# Substitutions in a minibinder against an Actinomycetes protease inhibitor protein

The target, a protease inhibitor protein from Actinomycetes (possibly one domain of it): MHTLAKAATSLLTAGSAAVILSAGTAHATLTTPTATTFLGAFHLTRTGFAGDAGATDLACFTVQGGEQAPTVLGAGAVTDPDAACRELAVADGDPALLLVHPAWTTSDLVAPVTVTVSGSWGPADVSWSHTFLNSSQLAKYTGDVFGF

The starting design, a 72-residue minibinder: DEIKEYRKFLEAAFKQYKEMQKEIDEERKFLKSSLDGKEEKTTFKEQKKKIFDDFNKNLQKRQKEFEKKLSA

All structures and binding outcomes here were computed, and none was measured in an experiment.

Candidate 1. The Phe14Val form of the binder was predicted to grip the target less tightly than the starting design. Phe14, in the binder's first helix, had lain against the target's Ala41, Asp57, Leu58, Ala59 and Ala75, whereas valine reached only Ala59. The binder's Glu11 also lost its hold on target Ala75 and Gly76, and new contacts from binder Arg7, Ala13 and Tyr17 did not compensate. Valine is hydrophobic too, but was probably too short to cover this patch. Phe14 stayed.

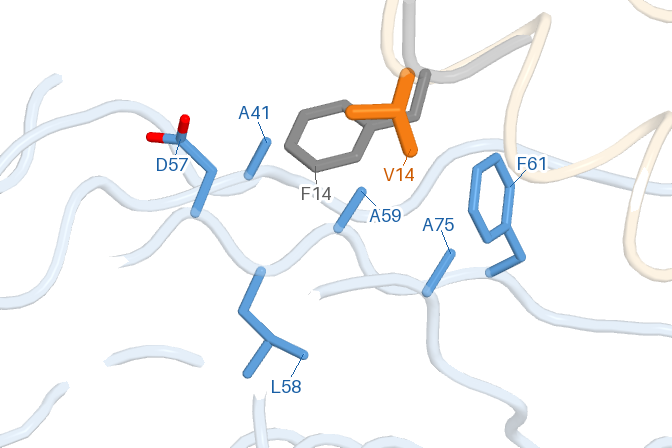
Phe14Val near target Ala41, Asp57, Leu58, Ala59 and Ala75, with the old side chain gray, the new one orange and target residues blue. Here and below, any dashes link polar atoms that lie close in one sampled model; only those that persist from model to model count as bonds in the text.

Candidate 2. After Tyr17Phe and Phe55Ile, the binder was expected to bind much more loosely, and it could not be placed reliably on the target. Tyr17 in the first helix and Phe55 in the second had both rested on the target's Phe38, with Tyr17 also touching Ala41. Losing a hydroxyl at one position or an aromatic ring at the other could have been responsible. Neither substitution was kept.

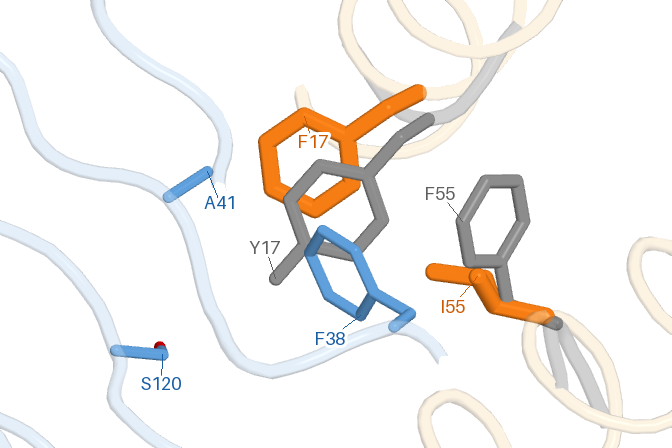
Tyr17Phe and Phe55Ile beside target Phe38, Ala41 and Ser120.

Candidate 3. The complex between the target and the Tyr17Leu, Leu59Ala variant was predicted to be far weaker than the starting one, with no dependable binding geometry. Leu59, in the binder's second helix, had been seated against target Thr36, Thr37, Phe38 and Phe61. Both substitutions shrank side chains around Phe38, plausibly leaving it poorly covered, though their effects could not be separated. Both were discarded.

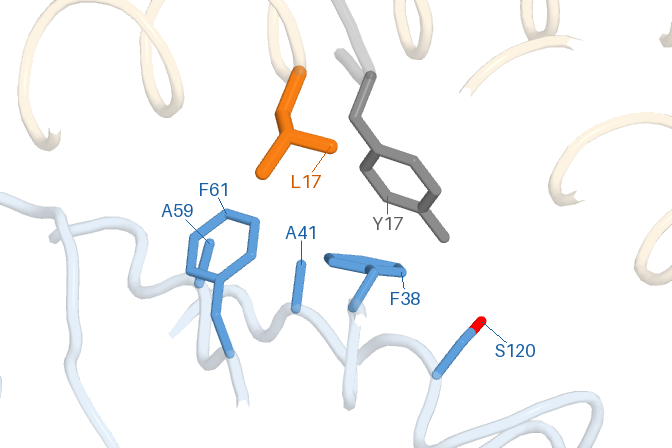
Tyr17Leu with target Phe38, Ala41, Ala59, Phe61 and Ser120.

Candidate 4. The Leu59Asn form was predicted to hold the target far less tightly, and no convincing complex emerged. This time position 59 changed alone. Asparagine is close to leucine in size, but its amide needs hydrogen-bond partners that the rings of target Phe38 and Phe61 would supply poorly. With the preceding alanine variant, this suggested a need for both bulk and hydrophobicity. The starting design remained the best design so far.

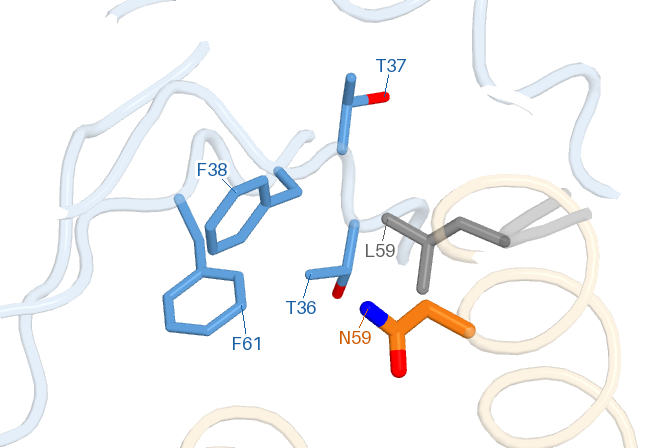
Leu59Asn among target Thr36, Thr37, Phe38 and Phe61.

Candidate 5. With Tyr17Trp and Lys48Met, the modelled binder bound much more tightly. Trp17 kept the contact with target Phe38 but not with Ala41. In the second helix, Lys48 had formed a salt bridge with target Asp125, whereas Met48 lay against Pro123, which binder Lys49 no longer touched. The binder shifted, and its Arg28 paired with Asp125. Binder Arg7 gained a hydrogen bond to the target's Gly74 backbone and Ala13 met target Phe61, while Glu11 let go of Ala75 and Gly76. A broader ring on Phe38 and a nonpolar chain on proline both make chemical sense, but neither could be credited alone. Both were carried forward in the new best design so far.

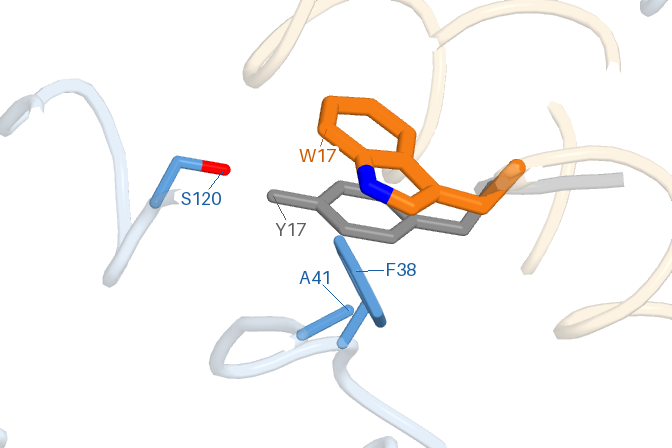
Tyr17Trp beside target Phe38, Ala41 and Ser120.

Candidate 6. The Ile3Glu variant's complex was computed to be about as tight as that of the best design so far. Neither side chain, near the start of the first helix, made a lasting contact with the target. The binder's placement moved, but the added charge had no evident partner to attract or repel. Ile3 was retained.

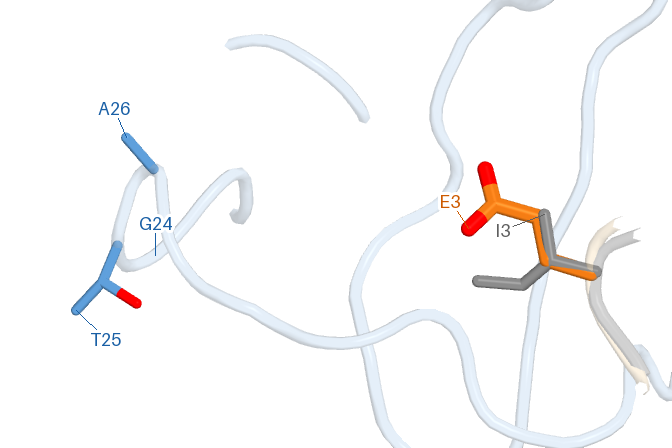
Ile3Glu with target Gly24, Thr25 and Ala26.

Candidate 7. The Arg7Met form was predicted to grip far less tightly and had no trustworthy placement on the target. From the first helix, Arg7 had made a salt bridge with target Asp82 and a hydrogen bond to the Gly74 backbone. Methionine is also long and flexible, but has neither the charge nor the side-chain hydrogen-bond donors, which probably explained the loss. Arg7 stayed.

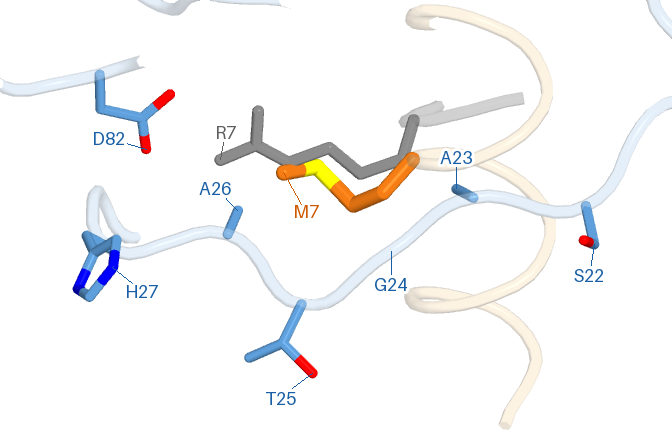
Arg7Met with target Asp82 and the stretch from Ser22 to His27.

Candidate 8. After Ser71Ala, the binder was expected to bind much as before. Position 71 sat at the far end of the second helix, and neither residue engaged the target. Alanine generally favors helices more than serine does, but any such benefit did not show, although the binder moved. The substitution was not kept.

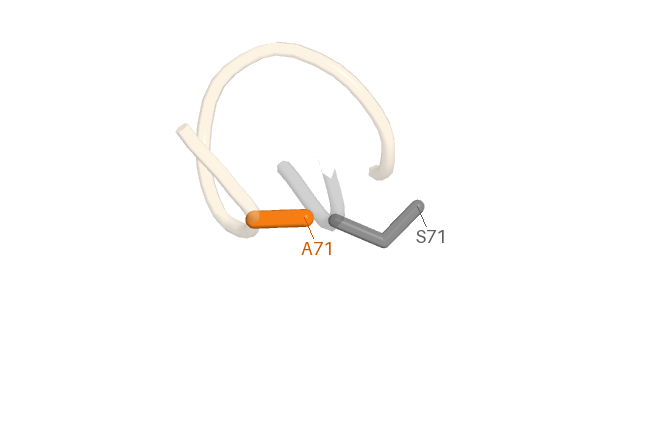
Ser71Ala, with no target residue near enough to draw.

Candidate 9. The complex with the Arg28Lys variant was predicted to match the best design so far in strength. Lysine, in the first helix, preserved arginine's salt bridge to target Asp125, while the binder shifted and its Gln63 lost a contact with target Ala35. Either positive side chain apparently served here, and Arg28 was retained.

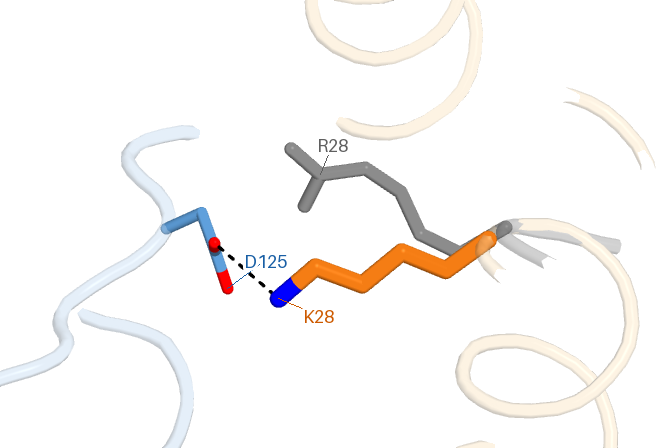
Arg28Lys beside target Asp125.

Candidate 10. The Arg62Lys form gripped the target about as tightly in the prediction. This was the same exchange as in the previous candidate, now in the second helix, where neither residue had a persistent target partner. The placement changed, but with the charge conserved and no contact at stake, a neutral result was unsurprising. Arg62 stayed.

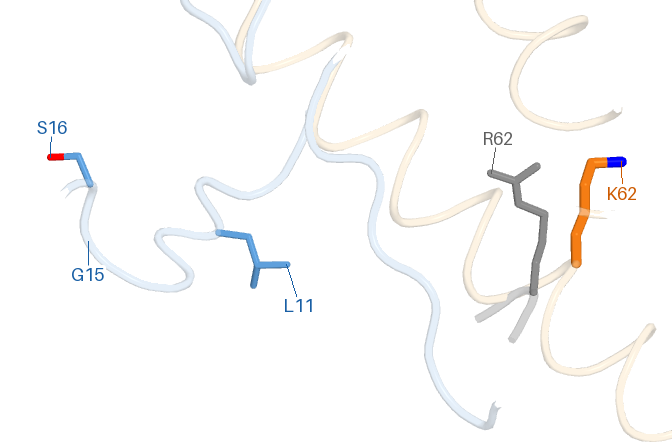
Arg62Lys with target Leu11, Gly15 and Ser16.

Candidate 11. After Asn58Asp, predicted binding was essentially unchanged. Neither asparagine nor aspartate held a contact with the target, although the binder again shifted. The contrast with neighboring Leu59 is instructive: successive helix residues point about 100 degrees apart, so one can be buried in an interface while the next stays clear of it. Asn58 was kept.

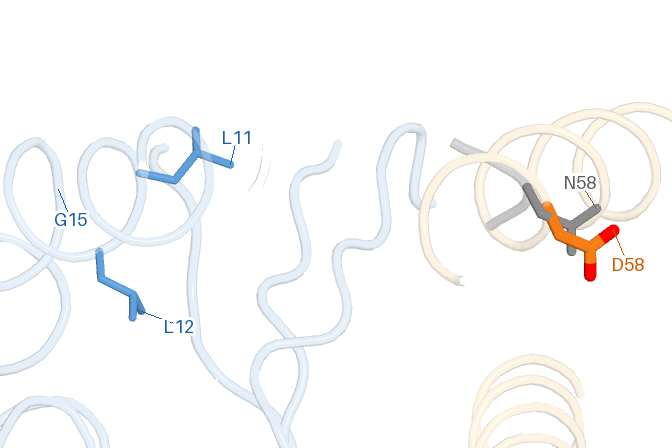
Asn58Asp with target Leu11, Leu12 and Gly15.

Candidate 12. The complex with the Phe9Ala variant was predicted to be far weaker, and its geometry could not be resolved with confidence. In the best design so far, Phe9 of the first helix leaned on target Thr36, which a methyl group would struggle to reach. That modest contact hardly explained so large a loss, so the ring may also have supported the binder's own packing. Phe9 stayed.

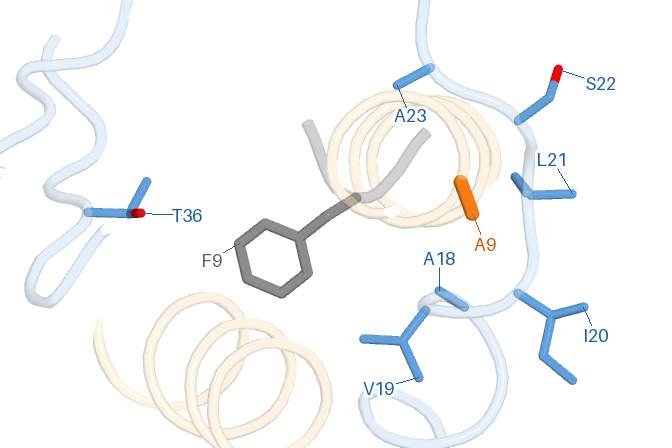
Phe9Ala with target Thr36 and the stretch from Ala18 to Ala23.

Candidate 13. The form carrying Arg7Tyr and Lys8Asn was predicted to hold the target much less tightly, with no reliable docking arrangement. Binder Lys8 had made no lasting target contact, whereas Arg7 had engaged target Gly74 and Asp82. Tyrosine can donate a hydrogen bond but, like methionine, cannot replace the salt bridge. Position 7 was therefore the likelier cause, though Lys8Asn may have contributed. Both were dropped.

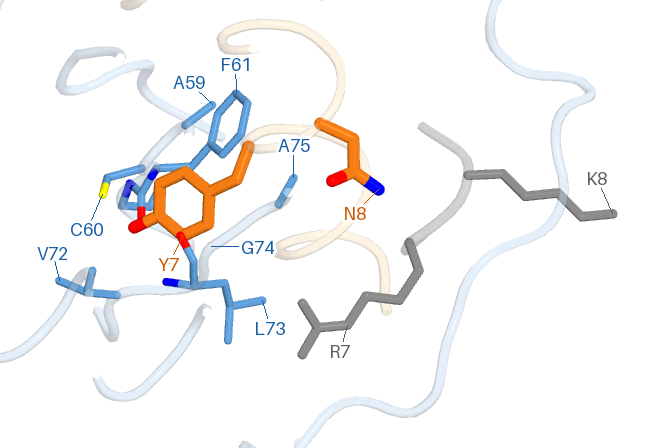
Arg7Tyr and Lys8Asn with target Ala59 to Thr62 and Val72 to Gly76.

Candidate 14. After Ala12Ile, the binder was expected to bind about as well as before. It shifted, but the larger side chain in the first helix found no stable target contact, just as alanine had found none. Extra hydrophobic bulk seemed to offer little without a surface to cover. Ala12 was retained.

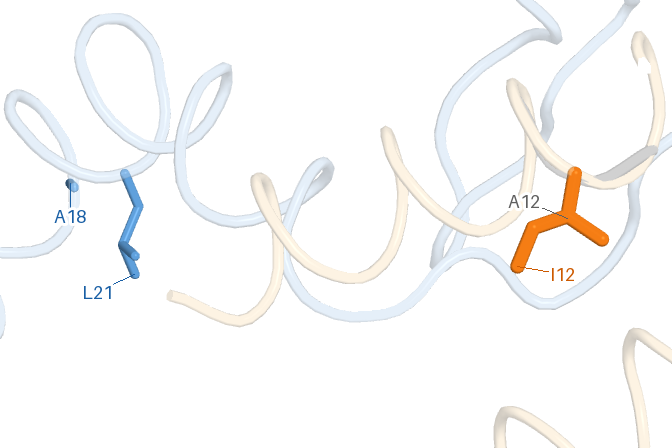
Ala12Ile with target Ala18 and Leu21.

Candidate 15. The complex with the Phe14His variant was computed to be far weaker than that of the best design so far. Phe14 had covered target Asp57, Leu58, Ala59 and Ala75, but histidine kept no consistent contact. The binder moved, its Asn56 no longer nestled against target Phe38, and its Gln63 left Ala35. With the valine result, this suggested that the patch needed a side chain both large and nonpolar. Phe14 stayed.

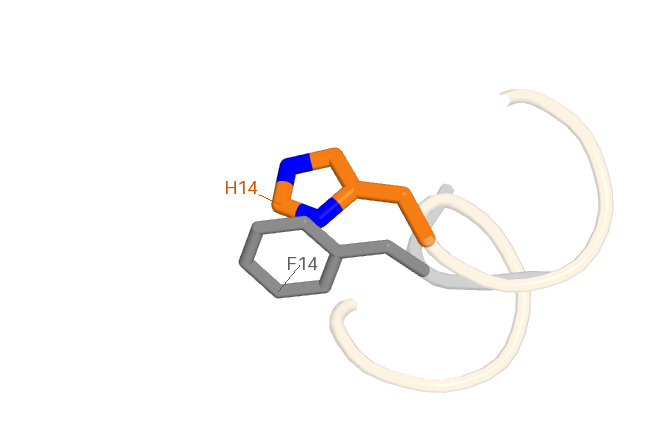
Phe14His, with no target residue near enough to draw.

Candidate 16. The Phe44His form was predicted to grip the target more tightly. In the second helix, Phe44 had simply pressed against target Asp125, whereas histidine formed a hydrogen bond with it as the binder shifted. A polar ring probably suited the carboxylate better than a hydrophobic one. The exchange that had been costly at position 14 thus helped in different surroundings, and this became the best design so far.

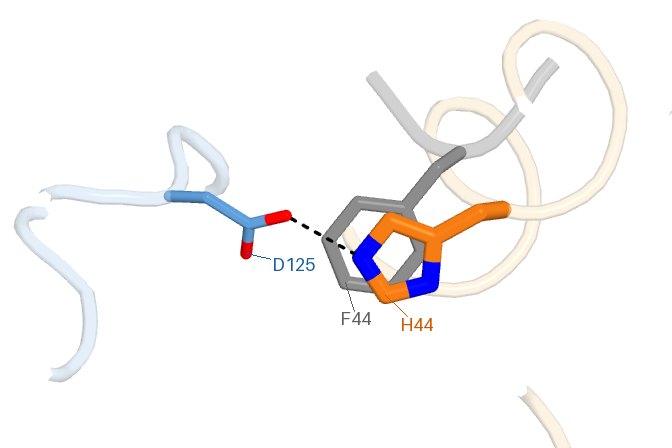
Phe44His beside target Asp125.

Candidate 17. After Phe14Lys and Asn56Leu, the binder was expected to bind far more loosely, and no credible complex was found. Lysine put a charge where Phe14 had covered a largely nonpolar patch. In the second helix, Asn56 had touched target Phe38 and hydrogen-bonded to its backbone, a bond leucine's side chain cannot make. Either substitution could have done the damage, and neither was kept.

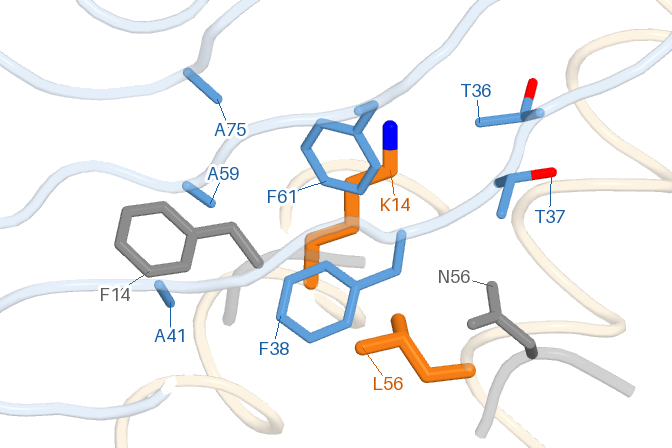
Phe14Lys and Asn56Leu with target Thr36, Thr37, Phe38, Ala41, Ala59, Phe61 and Ala75.

The best design overall was candidate 16, which carried Tyr17Trp, Phe44His and Lys48Met. Its interface was modelled with confidence, and it was predicted to bind far more tightly than the starting design.

Its sequence: DEIKEYRKFLEAAFKQWKEMQKEIDEERKFLKSSLDGKEEKTTHKEQMKKIFDDFNKNLQKRQKEFEKKLSA

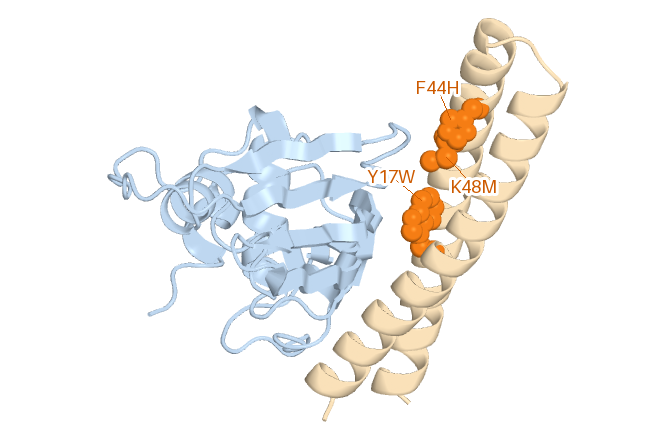
The final complex, with the target pale blue, the binder pale orange and side chains that differ from the start as orange spheres.

Against this target, the predictions favored substantial hydrophobic side chains over Phe38, Phe61 and their neighbors. The binder's Trp17, Phe52, Phe55 and Leu59 surrounded target Phe38, while Leu10, Ala13 and Leu59 met Phe61. Binder Phe14 covered the patch around Ala59 and Ala75, Phe9 rested on Thr36, and Met48 and Phe52 lay on Pro123. Single substitutions supported Phe9, Phe14 and Leu59, whereas Trp17 and Met48 were supported only as a pair.

The predictions also favored polar partners for the target's acidic and backbone groups: arginine at binder position 7 for Asp82 and Gly74, and histidine at 44 with arginine or lysine at 28 for Asp125. Binder Tyr6, Asn56, Gln60 and Gln63 supplied hydrogen bonds along the target's Pro33 to Phe38 stretch, though none was tested alone.

By these predictions, the things to avoid were shrinking positions 9 or 14, placing polar residues at 14 or 59, and removing the charge at 7. The substitutions tried at 3, 12, 58, 62 and 71, which had no lasting target contact, made little computed difference.